Mutating a nanobody against a PknH-like domain

The starting design was a nanobody that sat against a PknH-like extracellular domain-containing protein from Actinokineospora, touching it with all three CDR loops. Every structure and binding effect described here was computed, not measured.

Target: MINNPDAHLSYRVPTNWQVDATAKPTVAGVDFSGTAAYGSYTCGGTGYSRAFATSATAQNPSDKDITAEKTAKTFTAAFSRVYFPGATVAEPDIRQLEVGGKKAVVATAVVTAKPADPTCASTRGEVAILAIDLDNATADRPRGIALLVVAADLAGGPQTPAPMTEAAVDAILSGATLR

Starting nanobody: QVQLQESGGGLVMTGGSLRLSCAVSGRTGSIFTVAWFRQAPGKEREFVSGMLWFVNRTYSADSVKDRFTISRDKTKNTVYLQMNSLKPEDTAVYYCAAPLSYDGLPLSDPRAYDYWGQGTQVTVSS

The predicted pose of the binder on its target:
Amino acid sequence: MINNPDAHLSYRVPTNWQVDATAKPTVAGVDFSGTAAYGSYTCGGTGYSRAFATSATAQNPSDKDITAEKTAKTFTAAFSRVYFPGATVAEPDIRQLEVGGKKAVVATAVVTAKPADPTCASTRGEVAILAIDLDNATADRPRGIALLVVAADLAGGPQTPAPMTEAAVDAILSGATLR
Amino acid sequence: QVQLQESGGGLVMTGGSLRLSCAVSGRTGSIFTVAWFRQAPGKEREFVSGMLWFVNRTYSADSVKDRFTISRDKTKNTVYLQMNSLKPEDTAVYYCAAPLSYDGLPLSDPRAYDYWGQGTQVTVSS
Repeated sequence: MINNPDAHLSYRVPTNWQVDATAKPTVAGVDFSGTAAYGSYTCGGTGYSRAFATSATAQNPSDKDITAEKTAKTFTAAFSRVYFPGATVAEPDIRQLEVGGKKAVVATAVVTAKPADPTCASTRGEVAILAIDLDNATADRPRGIALLVVAADLAGGPQTPAPMTEAAVDAILSGATLR
Repeated sequence: QVQLQESGGGLVMTGGSLRLSCAVSGRTGSIFTVAWFRQAPGKEREFVSGMLWFVNRTYSADSVKDRFTISRDKTKNTVYLQMNSLKPEDTAVYYCAAPLSYDGLPLSDPRAYDYWGQGTQVTVSS
């Protein structure tokens, strides 16, 4: 269980993931935290990681049109470029849902890579983002969009550590709760 | 507010090795990548190698990927560039860099980076 007050959400990762409380990357002007990662390895002198998750609340006081869908698309693109540099990124699939009575979306972009050595690096992966519209500010939560990001290899690279499956990524996102 | 300081440059013979260090200080938790660039006289700054700060993923230019290895010491907030089998064309000032925030540019593009070190000279003699 990863409880992230800054993101107003909690989520669960498999037991073979490692939490890194010091990893707080800034992406597209938003500070992420509550970071966990899985499957670190080295191949041909290059470092790799099979998956990570991180979370944030995105706010823009000047943008009255901020929505869960727009925000999910922005960060799907950003994290695809960061985690899968040079890969071809498909248009995200968007599905609508509710989390804790709030409107939310899951955006999923499949990425395709052609690494020089596909026995070392992934050939297919995804970035999947849960975005929850927090609506109006409350005493405990600012107005904004809560984000849970998962980026993961789906195919390619070594057999061990194994890539994620789409179902395992979906399980992480579907297990998230508002706090 | 990130500060970067390179060290470890010097003169080395062709075929030799050097290890560059980049000490990272300030708000180091907010960094998502640190990368090495180099600039030879009369040439544009070119990407060498980089790594993500929050996971173990590295990326390198094709011209160096078999000879240079980037790594990090988490306890020292230091990034290393191990350079092996050095060639005269590797002669350059080497810079480490970090972006303020990732804003869509390729990580091999020097315009993606906001914080730069002062540089360290590497000279490879014939």

Numbering is sequential along each chain, and mutations always belong to the nanobody. CDR2 paired its backbone with target G47 to S49 and laid hydrophobic side chains against target P25, F52, V82 and Y83. CDR1 ran along the target loop from K24 to D31, while Y102 of CDR3 rested on target V27, A78, R81 and V82.

The first candidate, L52Y/L107M, changed a CDR2 leucine lying on target V82 and Y83 and a CDR3 leucine grazing V82. It was predicted to bind far worse than the start, with no reliable pose. Tyrosine may have been too bulky there.

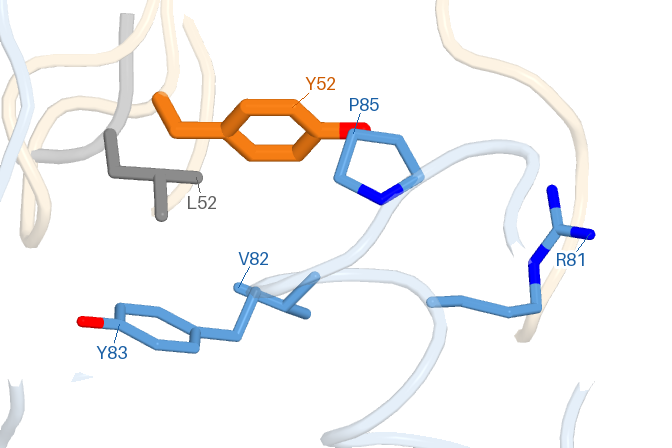
L52Y near target V82 and Y83, with the old side chain gray, the new one orange and target residues blue. The close-ups each come from a single predicted structure, whose polar contacts are dashed; some don't hold up in repeat predictions, and the text doesn't count them.

F32T/F54L/S101Y replaced two rings touching target V82, with F54 also reaching target P25 and F52, and a serine hydrogen-bonded to the backbone of target A28 and G29. The predicted effect was strongly negative. The nanobody could not be placed confidently, perhaps for lack of aromatic surface.

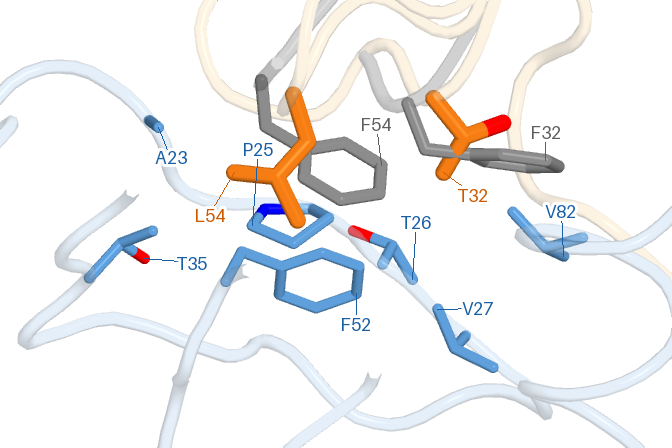
F54L and F32T near target P25, F52 and V82.

N56F replaced a CDR2 asparagine that hydrogen-bonded to target S40 and the backbone of Y41 and Y48. This candidate was predicted to bind better and became the current lead. The ring lay against target S40 and G47, and backbone bonding to S49 persisted. Covering this surface apparently outweighed the asparagine's polar bonds.

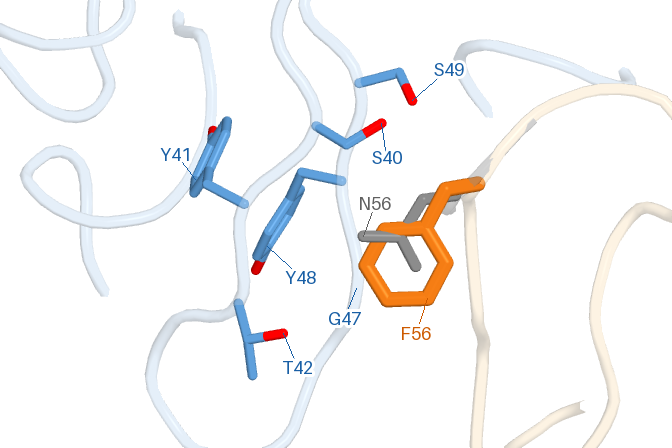
N56F near target S40, G47 and S49.

In that lead, F54Y/R57Y altered the ring on target A23, P25 and F52 and an arginine that lay on target Y48 and Y83 and paired with D153. Predicted binding was far worse, and the pose uncertain. Burying a hydroxyl or losing the salt bridge could have been responsible.

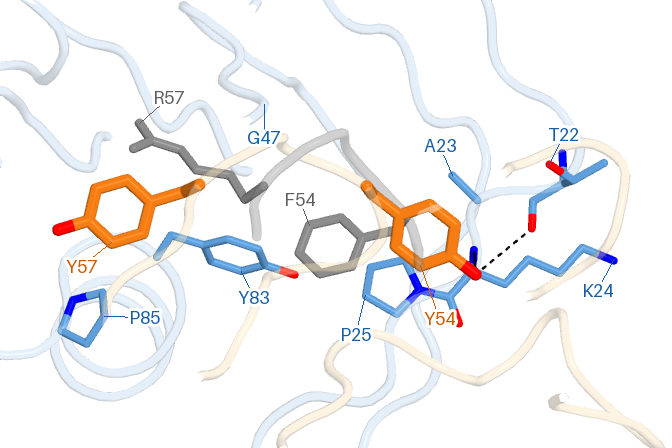
F54Y and R57Y near target A23, P25 and Y83.

G29D/T33R changed two CDR1 residues, a glycine sharing a backbone hydrogen bond with target K24 and a threonine without lasting contact. The predicted effect was positive, and both were kept. D29 only brushed target T22, K24 and P25, and R33 made no stable contact, but nanobody Y59 gained bonds to the backbone of target V82 and Y83. The benefit may have come indirectly, through loop positioning.

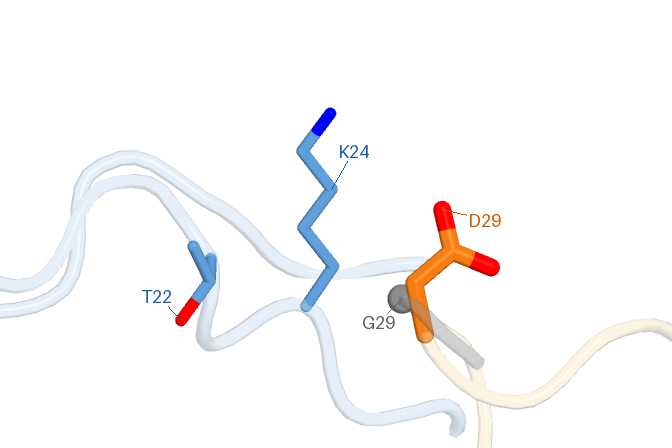
G29D near target T22 and K24.

Next came L107F/R111S/D114S in CDR3, where L107 now touched target P85 and the two charged residues had no regular target partner. It was predicted to bind better and took over as the current lead. F107 stayed on P85, nanobody F32 regained target V27, and Y102 recovered a backbone bond to target T26, though some other contacts went. CDR3 may have settled differently, but no single mutation could be credited.

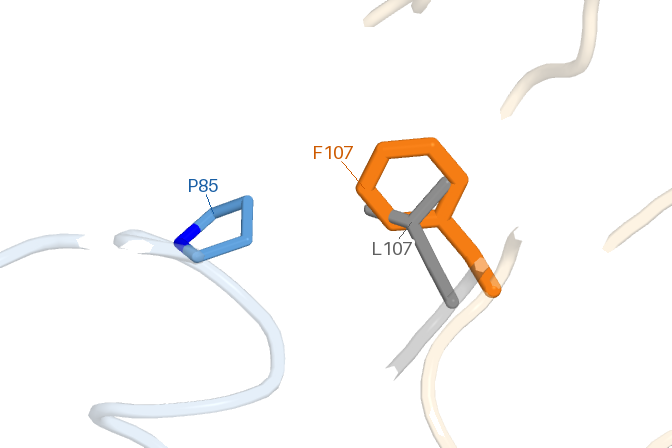
L107F beside target P85.

F56G removed the ring covering target S40 and G47. Binding was predicted to be far worse, and no dependable pose emerged. Glycine offers no side chain for packing and probably also loosened the backbone paired with target S49.

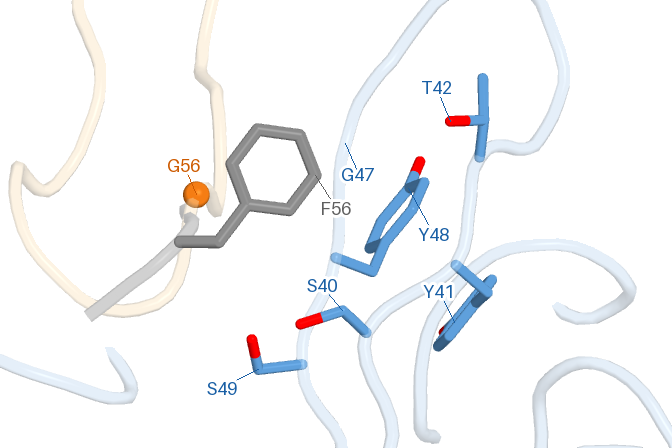
F56G near target S40, G47 and S49.

V34A/S101K changed a CDR1 valine outside the interface and the serine now resting on target T26. The predicted effect was strongly negative. K101 still touched T26, but nanobody F32 lost target V27, and Y102 lost target A78 and its backbone bond to A28, suggesting that the loops had shifted.

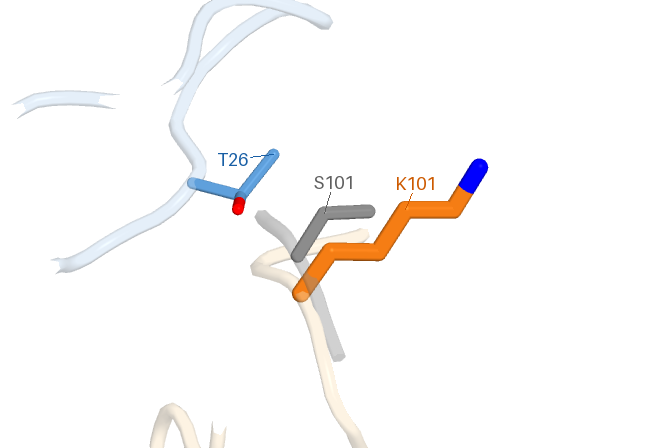
S101K beside target T26.

F32L/F54Y/T58V altered both rings on target P25 and V82, plus a threonine hydrogen-bonded to target G47. This candidate was predicted to bind far worse. Its placement was unresolved, so the cause was unclear, though valine lacks threonine's hydrogen-bonding hydroxyl.

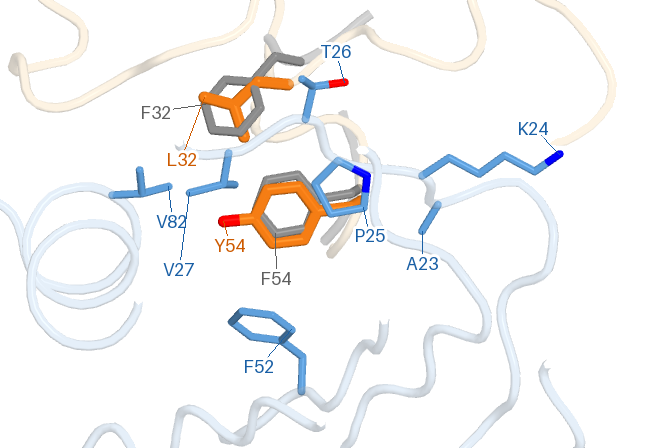
F54Y and F32L near target P25, F52 and V82.

F54K/V55L/T58Q changed two residues lying on target F52 and the threonine on target G47. Predicted binding fell sharply, with no trustworthy pose. Putting lysine's charge on a hydrophobic patch was one likely cost.

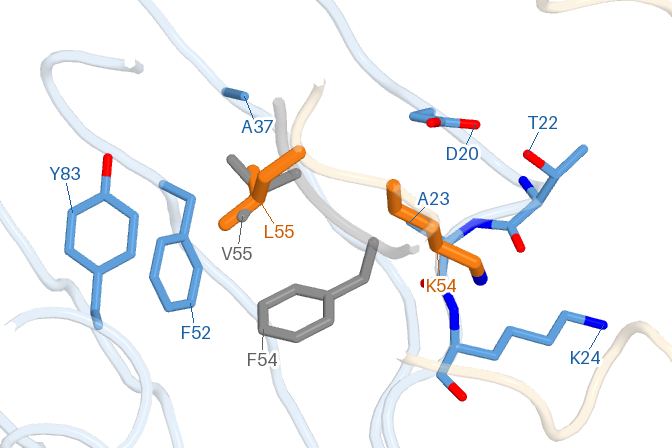
V55L and F54K, laid onto the earlier design's pose, near target A23, F52 and Y83.

V34A was then tried alone, shortening the valine that had no steady hold on the target. The predicted effect was negative, though milder than with S101K. The alanine made no lasting contact either, yet nanobody Y102 again lost its backbone bond to target A28. The valine probably supported the loops from within.

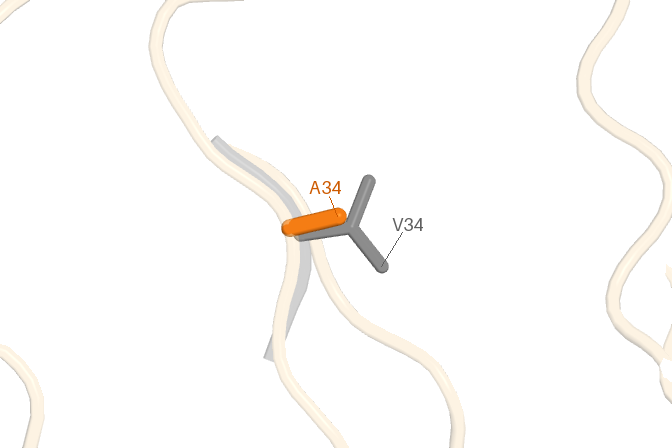
V34A, with no target residue close enough to draw.

F32L/S101L replaced the ring on target P25, V27 and V82 and the serine on target T26. It was predicted to bind far worse. L32 kept only V82, L101 had no stable partner, and nanobody Y102 lost its backbone bonds to target T26 and A28. The leucines seemingly fitted this target loop poorly.

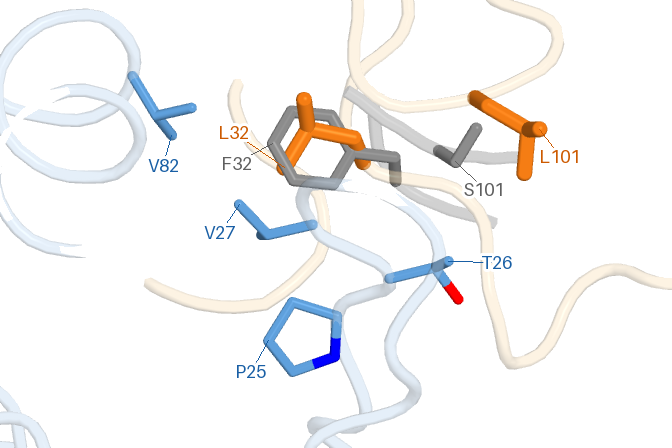
F32L and S101L near target P25, T26, V27 and V82.

F32W/R57D enlarged that same ring and reversed the charge of the arginine on target Y48 and Y83. A large negative effect was predicted. W32 touched target P25 and V82. D57 kept the arginine's partners and bonded to target S49, while nanobody F56 lost its backbone bonds to S49. The new bonds may have displaced more useful ones.

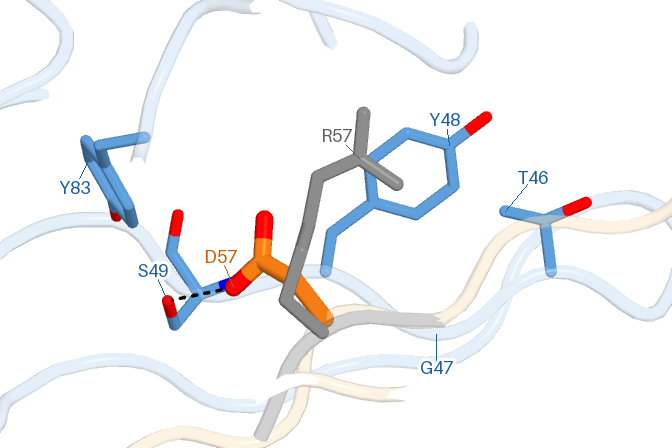
R57D near target Y48, S49 and Y83.

F32K/L52V/F54L changed three residues gathered around target V82. The candidate was predicted to bind far worse and found no convincing pose. Adding a charge while shrinking two hydrophobic side chains plausibly broke up the cluster.

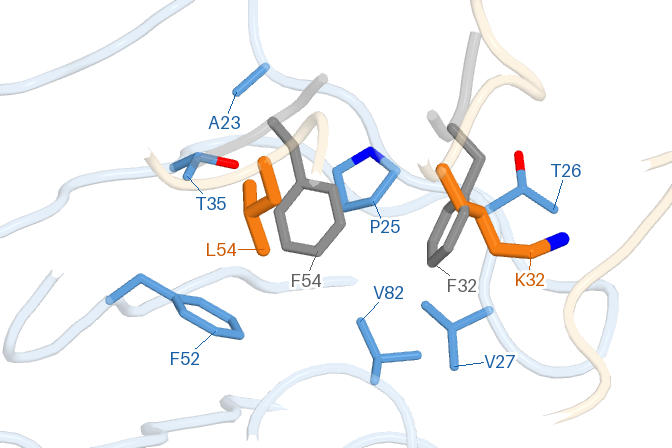
F54L and F32K near target P25, F52 and V82.

S30K/P99A/S101K changed a CDR1 serine and a CDR3 proline, neither in regular target contact, and the serine on target T26. Predicted binding improved, making this the current lead. K30 formed a salt bridge with target D31, K101 lay on T26, and A99 stayed out of the interface. The charge pair may have offset two losses, Y102's bond to target A28 and F107's contact with target P85. S101K was evidently tolerable in this company.

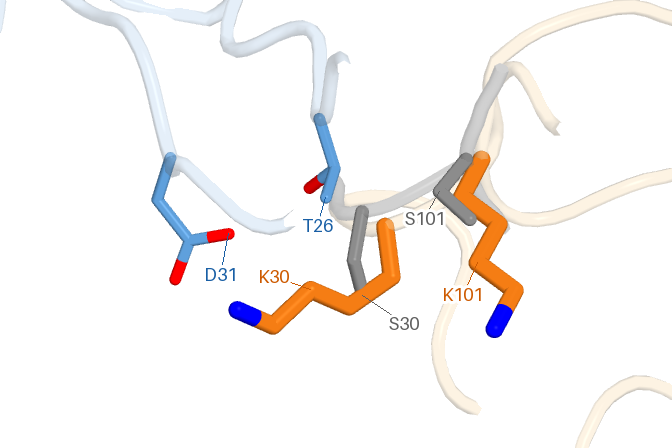
S101K and S30K near target T26 and D31.

K30I/R57Y/Y59S replaced the lysine paired with target D31, the arginine on target G47, Y48 and Y83, and the tyrosine on target P85. The predicted effect was heavily negative. I30 and Y57 merely grazed the target, S59 lost contact, and nanobody L52 and V55 slipped off target V82 and Y83 respectively. The losses seemed to spread into the hydrophobic center.

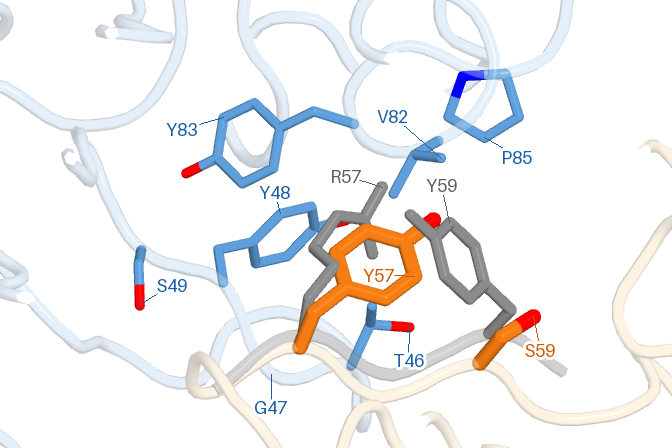
R57Y and Y59S near target Y48, Y83 and P85.

F54K/T58N/Y59I changed the ring on target A23, P25, F52 and V82, along with the residues on target G47 and P85. It was predicted to bind far worse, without a credible pose. Lysine at 54 was again a suspect, though never tested alone.

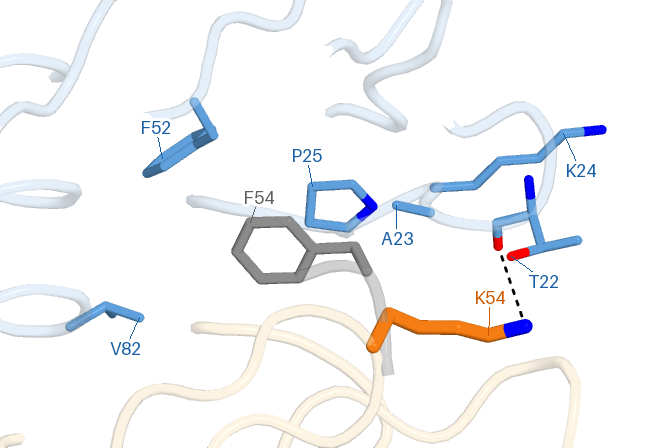
F54K near target A23, P25, F52 and V82.

V55F/F56Y/Y102V altered the valine on target F52 and Y83, the ring on target S40 and G47, and the tyrosine on target V27, A78 and V82. Predicted binding was far worse, and the complex was poorly defined. Crowding in CDR2 or lost CDR3 packing could have explained it.

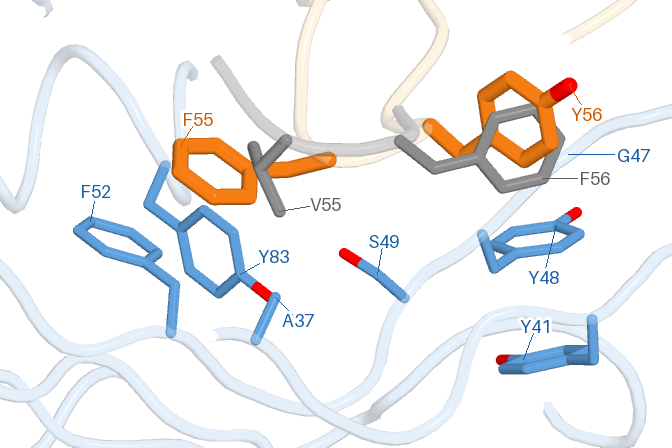
F56Y and V55F near target G47, F52 and Y83.

The best design carried G29D/S30K/T33R/N56F/P99A/S101K/L107F/R111S/D114S. It was predicted to bind far better than the start, with a confidently modelled interface that also included a salt bridge from framework K74 to target D20.

Final nanobody: QVQLQESGGGLVMTGGSLRLSCAVSGRTDKIFRVAWFRQAPGKEREFVSGMLWFVFRTYSADSVKDRFTISRDKTKNTVYLQMNSLKPEDTAVYYCAAALKYDGLPFSDPSAYSYWGQGTQVTVSS

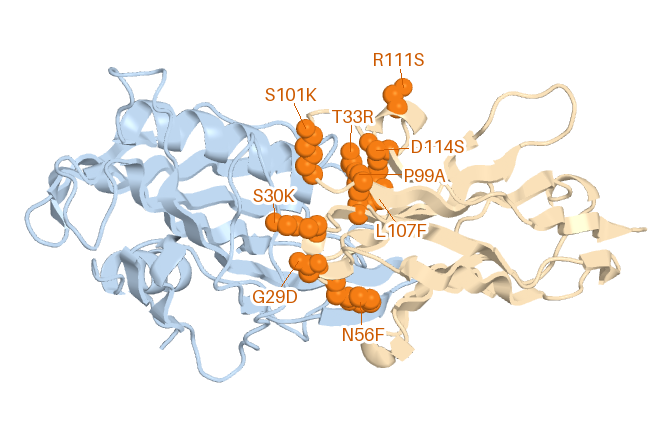
The final complex, with the target pale blue, the nanobody pale orange and side chains differing from the start as orange spheres.

The predictions favored a binder that covered target P25, F52, V82 and Y83 with phenylalanines at 32 and 54 and aliphatic residues at 52 and 55, with Y102 reaching target V27 and A78. They also favored CDR2 backbone pairing along target G47 to S49, with phenylalanine at 56, the only gain traced to a single mutation. R57, T58 and Y59 completed that edge, and a lysine at 30 complemented target D31.

The clearest things to avoid were glycine at 56 and alanine at 34. Every candidate that changed F32, F54 or R57 was also predicted to bind far worse, even with similar side chains, although those mutations always came with others.